# A nanobody interface with aminoglycoside phosphotransferase

The target was an aminoglycoside phosphotransferase from Micromonosporaceae.

Target sequence: MGDLAWRHFPEAREQIADLVCTELQRAIDADRTPQPVDQFEYAVHAVGPLVRELGLVDLDRDLVRRFGLFCRDLLGYTGPDAYDVSYVLGMYVLDGLDGAPVVRAIRQVDPGLIDLVRARYPGMWVEE

Starting nanobody binder, numbered sequentially: EVQLVESGGGLVQAGGSLRLSCVASGIEYGLYFMAWYRQPPGNERDWVATIVLKKTFYADSVKGRFTVSRDNAKNTLYLQMNSLEPEDTATYYCWDPLRGIWGQGTLVTVSS

All structures and binding effects described here were computed, and none was measured.

## CDR3 and its neighbours

Trial 1 changed binder tyrosine 32 to methionine, leucine 98 to glycine and arginine 99 to histidine. Tyr32 had rested on target Trp6, Leu98 had packed against target Gly2, Asp3, Trp6 and Tyr42, and Arg99 had formed a salt bridge with that aspartate. The prediction was a loss in affinity. Met32 reached target Gly2, Trp6 and Ile16, but Gly98 and His99 only grazed Asp3. Thinner CDR3 packing may have been responsible, although no mutation was isolated.

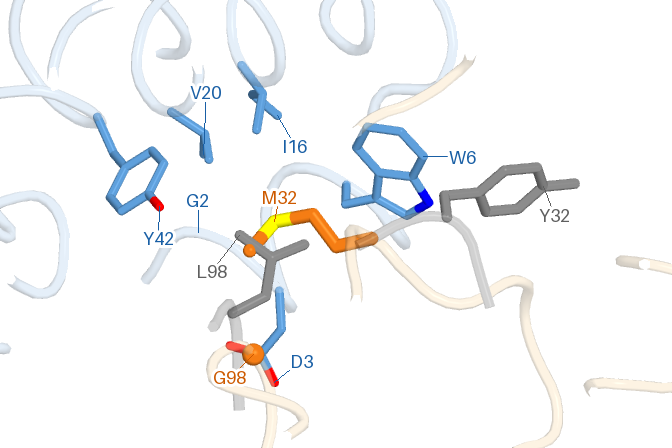
Leucine 98 to glycine and tyrosine 32 to methionine near target Asp3, Trp6 and Ile16, with old side chains gray, new ones orange and target residues blue. Each close-up shows one of several predicted models, with close polar atoms joined by dashes; the text counts only contacts that most of the models share.

Trial 2 returned to the starting binder and changed tyrosine 29 to asparagine, tryptophan 95 to isoleucine and leucine 98 to lysine. Besides the Leu98 contacts, this involved Tyr29 on target Arg7 and Trp95 on target Pro36. For this variant, predicted binding deteriorated. Asn29 made only glancing contacts, Ile95 had no steady partner, and Lys98 kept just target Asp3 and Trp6. Any of these losses could have contributed.

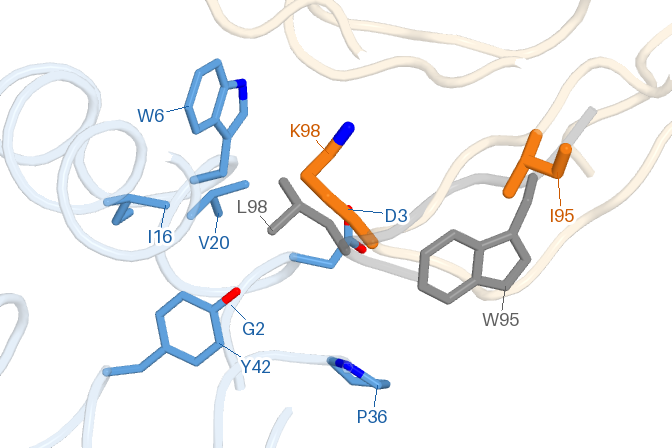
Leucine 98 to lysine and tryptophan 95 to isoleucine near target Asp3, Trp6 and Pro36.

Trial 3 changed binder phenylalanine 57 to isoleucine, leucine 98 to aspartate and arginine 99 to asparagine. Phe57, in CDR2, had covered target Cys21, Leu24 and Ile28, while the other two had met target Asp3. When these mutations entered the working design, still the starting sequence, predicted binding declined sharply. The binder could not be placed reliably, so repulsion between Asp98 and target Asp3 was only a conjecture.

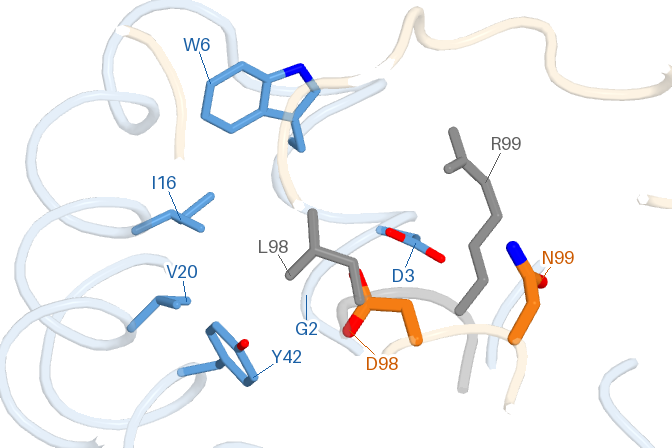
Leucine 98 to aspartate and arginine 99 to asparagine near target Asp3, Trp6 and Tyr42.

Trial 4 changed binder glycine 100 to arginine, at a CDR3 position with no steady target contact. The models pointed to a gain in affinity, and the mutation joined the working design. Arg100 formed a hydrogen bond to the backbone of target Val37 and a salt bridge with target Asp81. Its long, charged side chain apparently tied the binder to these loop residues, outweighing lost packing on target Thr33 and Pro36.

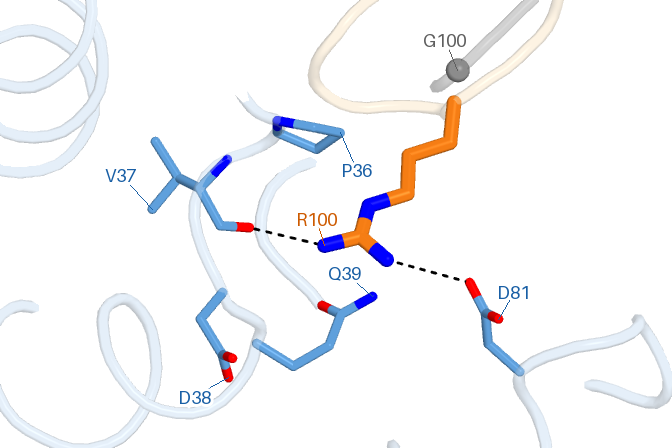
Glycine 100 to arginine near target Pro36, Val37 and Asp81.

## Target helices and adjoining loops

Trial 5 changed binder phenylalanine 57 to methionine, removing the ring that lay on target Cys21, Leu24 and Ile28. For this variant, modelled binding deteriorated greatly. Met57 found no steady contact, and binder Trp47 lost target Leu24 and Pro34, although some packing appeared elsewhere. A flexible chain probably could not replace a broad, rigid ring on this hydrophobic helix face.

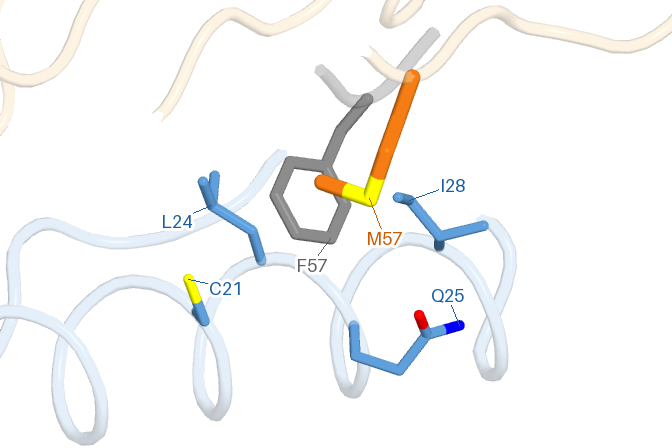
Phenylalanine 57 to methionine near target Cys21, Leu24 and Ile28.

Trial 6 changed binder tyrosine 29 to glutamate. In the working design, this CDR1 tyrosine hydrogen-bonded to target Asp3 and leaned on Trp6. When glutamate was introduced, predicted binding held about steady, and Tyr29 was retained. Glu29 still touched target Trp6 and formed a salt bridge with target Arg7, so one polar interaction may have compensated for another.

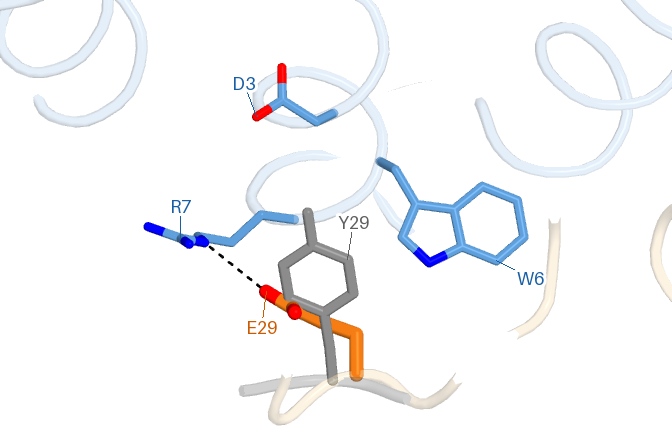
Tyrosine 29 to glutamate near target Asp3, Trp6 and Arg7.

Trial 7 changed binder arginine 100 to asparagine, replacing the link to target Val37 and Asp81. The computed result was a large loss in affinity. Asn100 rested on target Pro36 but made neither the hydrogen bond nor the salt bridge. Asparagine presumably lacked both the reach and the charge for this site.

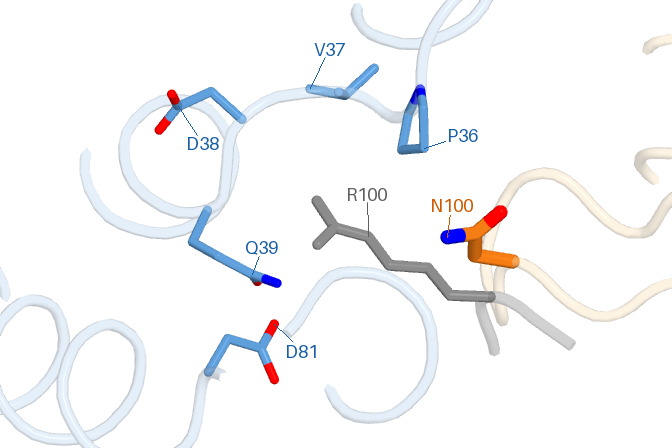
Arginine 100 to asparagine near target Pro36, Val37 and Asp81.

## Around target Trp6

Trial 8 changed binder leucine 98 to proline. By then the leucine touched target Ile16 as well as Gly2, Asp3, Trp6 and Tyr42. For the proline variant, predicted binding weakened. Pro98 kept only target Asp3, while binder Phe33 lost target Ile16 and Ala17, and binder Glu28 lost its salt bridge to target Arg7. The compact ring probably left the leucine's space unfilled.

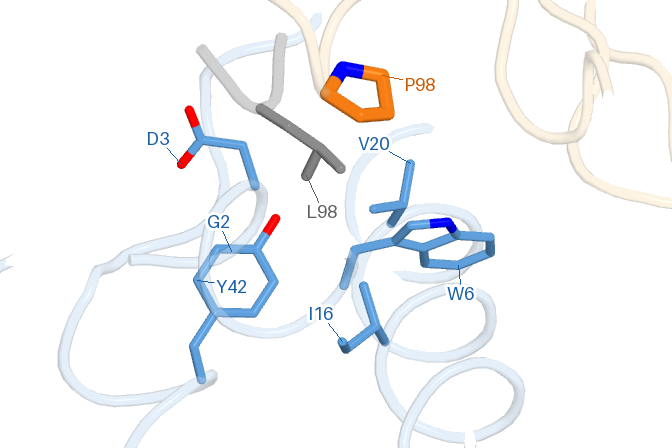
Leucine 98 to proline near target Asp3, Trp6, Ile16 and Tyr42.

Trial 9 changed binder leucine 98 to glycine alone, removing the side chain from that same patch. When this mutation entered the working design, modelled binding declined. Gly98 scarcely reached target Asp3, and the binder also lost its salt bridge to target Arg7 and hydrogen bond to target Val37. As with proline, this suggested that leucine both supplied packing and steadied contacts elsewhere.

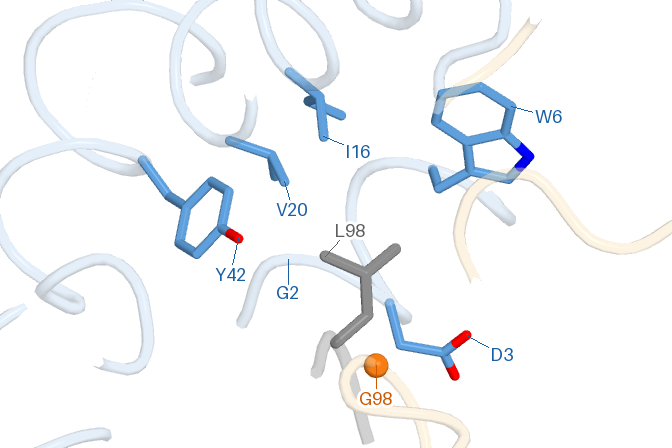
Leucine 98 to glycine near target Asp3, Trp6, Ile16 and Tyr42.

Trial 10 changed binder leucine 53 to proline in CDR2, where the leucine had lain against target Trp6 and Ala17. The prediction was a gain in affinity, and Pro53 was carried forward. The proline only brushed target Trp6, and binder Val52 lost target Ala17, so the contacts did not explain the gain. Proline may instead have restrained the loop in a useful shape.

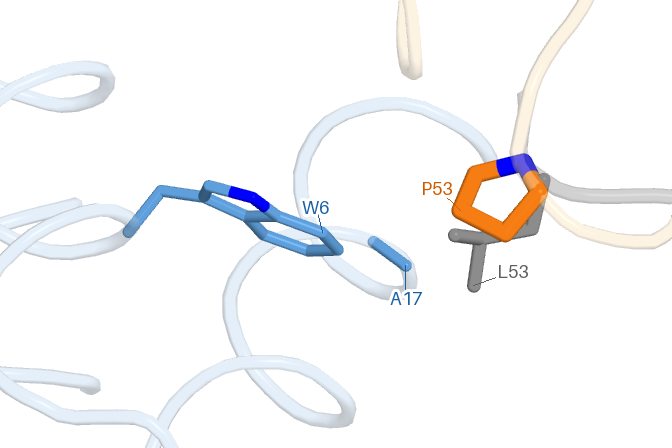
Leucine 53 to proline near target Trp6 and Ala17.

## Charged sites and nearby packing

Trial 11 changed binder arginine 100 to tyrosine. The arginine now packed against target Pro36 and Gln39 in addition to engaging Val37 and Asp81. For this variant, computed binding deteriorated sharply. Tyr100 kept target Pro36 and the Val37 hydrogen bond but lost Gln39 and the Asp81 salt bridge, and packing thinned elsewhere. The hydrogen bond was apparently insufficient without arginine's charge and shape.

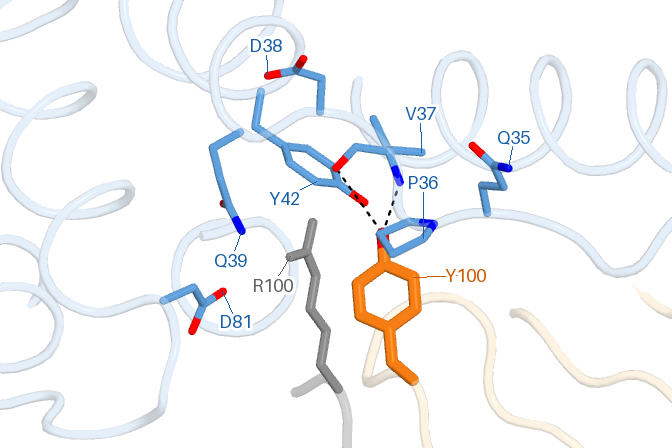
Arginine 100 to tyrosine near target Pro36, Val37, Gln39 and Asp81.

Trial 12 changed binder glutamate 28 to aspartate, shortening the CDR1 side chain that paired with target Arg7. When it was introduced, predicted binding stayed about the same, and the working design kept Glu28. Asp28 made the same salt bridge, suggesting that either length of acid could serve.

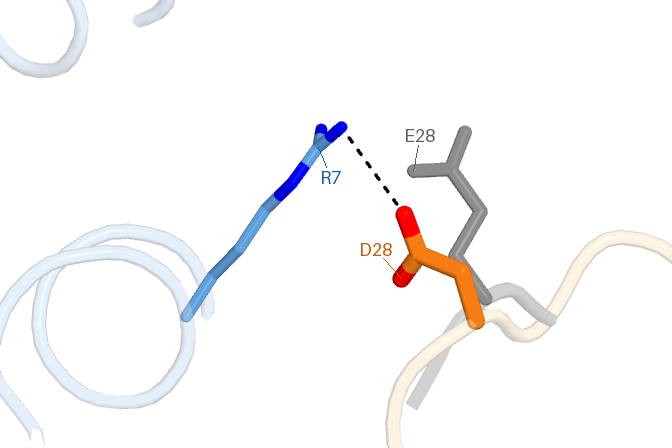
Glutamate 28 to aspartate near target Arg7.

Trial 13 changed binder glutamate 28 to aspartate, phenylalanine 33 to proline and arginine 99 to alanine. Glu28 had paired with target Arg7, Phe33 had covered target Trp6, Ile16, Ala17 and Val20, and Arg99 by now only packed against target Asp3. The models indicated a gain in affinity, and all three mutations were kept.

Asp28 had no steady contact, Pro33 touched target Trp6, and Ala99 still met target Asp3. Binder Leu31 gained target Trp6 as binder Tyr29 left it, and binder Pro53 settled on target Ala17. The loops may have found a better seating, but no single mutation could be credited.

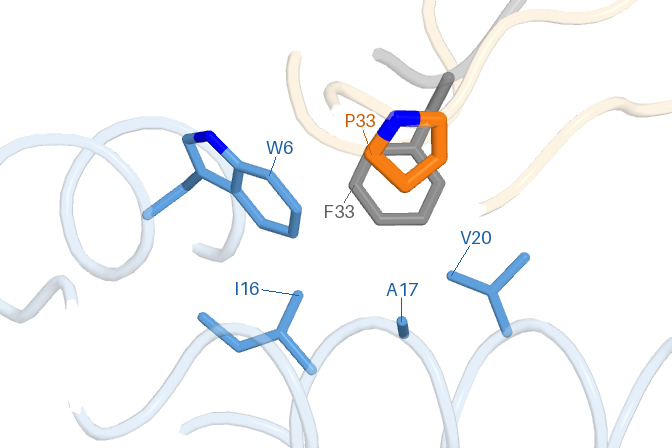
Phenylalanine 33 to proline near target Trp6, Ile16, Ala17 and Val20.

## From target Leu24 to the Tyr42 patch

Trial 14 changed binder threonine 50 to isoleucine, leucine 98 to serine and arginine 100 to lysine. Thr50 had touched target Leu24, Leu98 had occupied the patch around target Trp6 and Tyr42, and Arg100 had held target Val37 and Asp81. For this variant, predicted binding deteriorated severely. No dependable model of the complex emerged. Disturbing both CDR3 sites was a plausible cause, though the effect of lysine alone remained unknown.

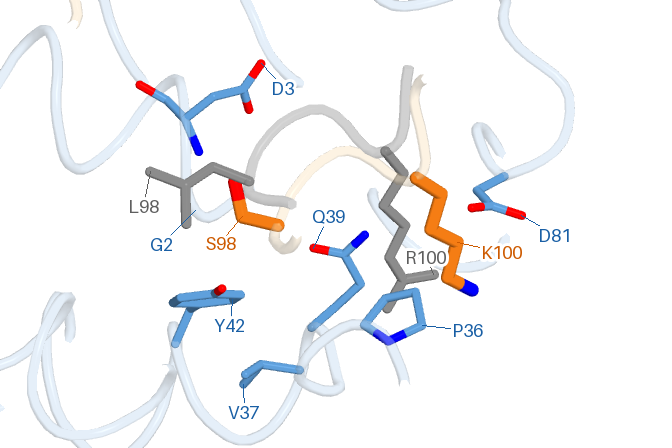
Leucine 98 to serine and arginine 100 to lysine near target Asp3, Val37, Tyr42 and Asp81.

Trial 15 changed binder leucine 98 to histidine, amid target Gly2, Asp3, Trp6, Ile16 and Tyr42. When histidine entered the working design, modelled binding declined steeply. His98 hydrogen-bonded to target Tyr42 but lost Trp6, and the binder also gave up packing on target Cys21 by Phe57 and on target Gln39 by Arg100. The new bond probably could not repay the cost of fitting a polar ring into a largely hydrophobic site.

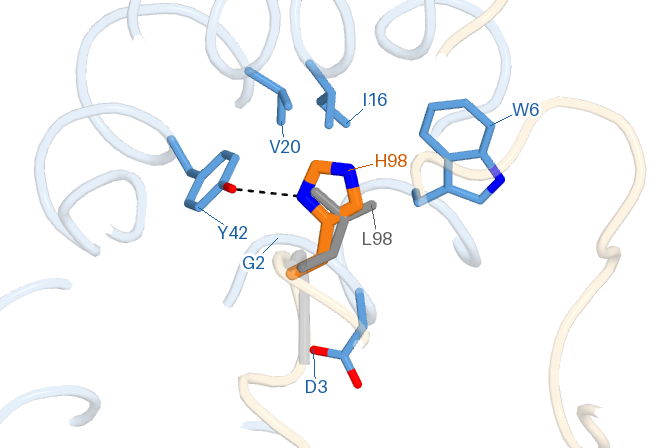
Leucine 98 to histidine near target Trp6, Ile16 and Tyr42.

Trial 16 changed binder leucine 98 to phenylalanine, among the same target neighbours. The prediction was a large loss in affinity. Phe98 kept all of the leucine's partners and added target Val20, so its own contacts did not explain the result. However, binder Ala99 lost target Asp3 and binder Arg100 lost target Gln39, suggesting that the bulkier ring displaced the rest of the loop.

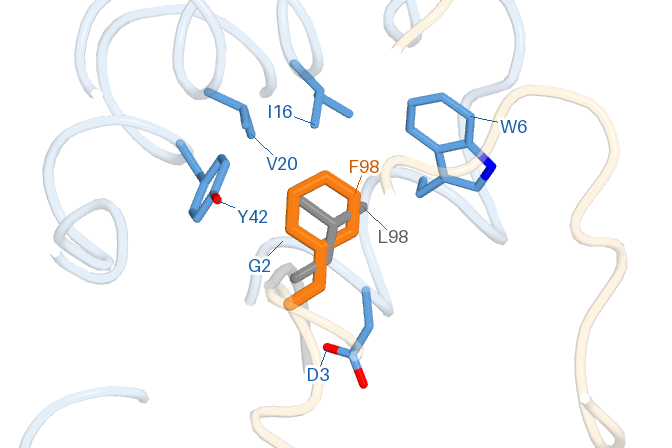
Leucine 98 to phenylalanine near target Trp6, Ile16, Val20 and Tyr42.

## The CDR1 loop

Trial 17 changed binder glycine 26 to histidine, at a position with no steady target partner. For this variant, predicted binding persisted essentially unchanged, and Gly26 stayed. His26 made no lasting contact either, probably because it lay too far from the target.

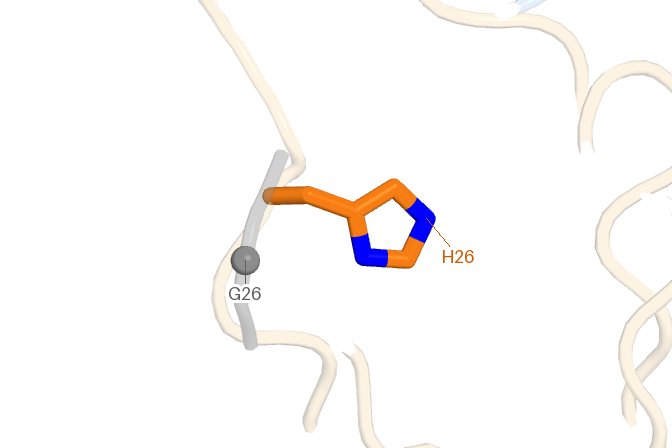
Glycine 26 to histidine, with no target residue close enough to be drawn.

Trial 18 changed binder tyrosine 32 to leucine, replacing a ring that rested on target Trp6. When this mutation entered the working design, computed binding declined. Leu32 still touched the tryptophan, so no lost partner accounted for the result. A flat aromatic side chain may simply have fitted the indole better than a branched one.

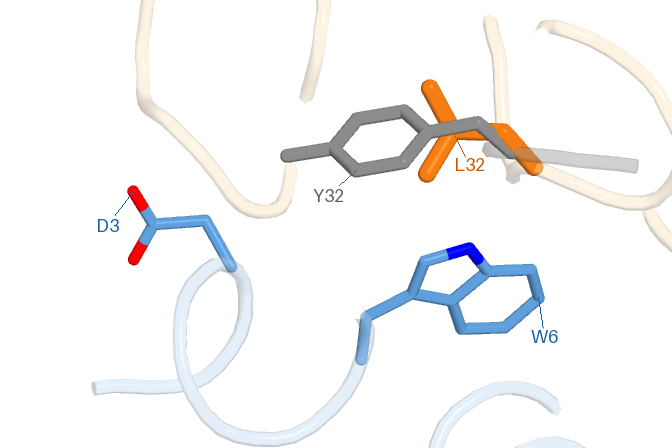
Tyrosine 32 to leucine near target Asp3 and Trp6.

## The whole interface

The best design was that of trial 13, which was predicted to bind far better than the start and had a confidently modelled interface. It carried glutamate 28 to aspartate, phenylalanine 33 to proline, leucine 53 to proline, arginine 99 to alanine and glycine 100 to arginine.

Final sequence: EVQLVESGGGLVQAGGSLRLSCVASGIDYGLYPMAWYRQPPGNERDWVATIVPKKTFYADSVKGRFTVSRDNAKNTLYLQMNSLEPEDTATYYCWDPLARIWGQGTLVTVSS

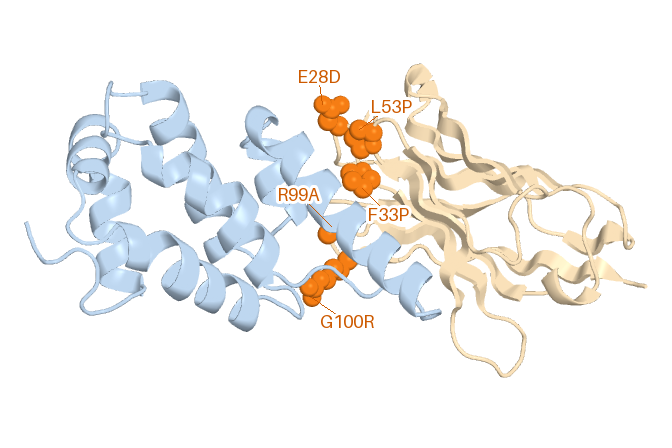
The final complex, with the target pale blue, the binder pale orange and side chains that differ from the start as orange spheres.

The predictions favored a binder anchored at positions 57, 98 and 100. Phenylalanine at 57 covered target Cys21 and Leu24, supported by binder Trp47, Thr50 and Val52. Leucine at 98 supplied a medium-sized aliphatic side chain among target Trp6, Ile16 and Tyr42. Arginine at 100 had the reach and charge to engage both the target's Val37 backbone and Asp81. Around target Trp6 and Ala17, the models preferred binder Tyr32 and Pro53, while Pro33 was favored as part of a set with Asp28 and Ala99. Binder positions 26, 28 and 29 tolerated the single mutations tried.

The predictions argued against methionine at 57, leucine at 32, neutral residues at 100, and smaller, polar or aromatic replacements at 98, even those that added a contact or a hydrogen bond.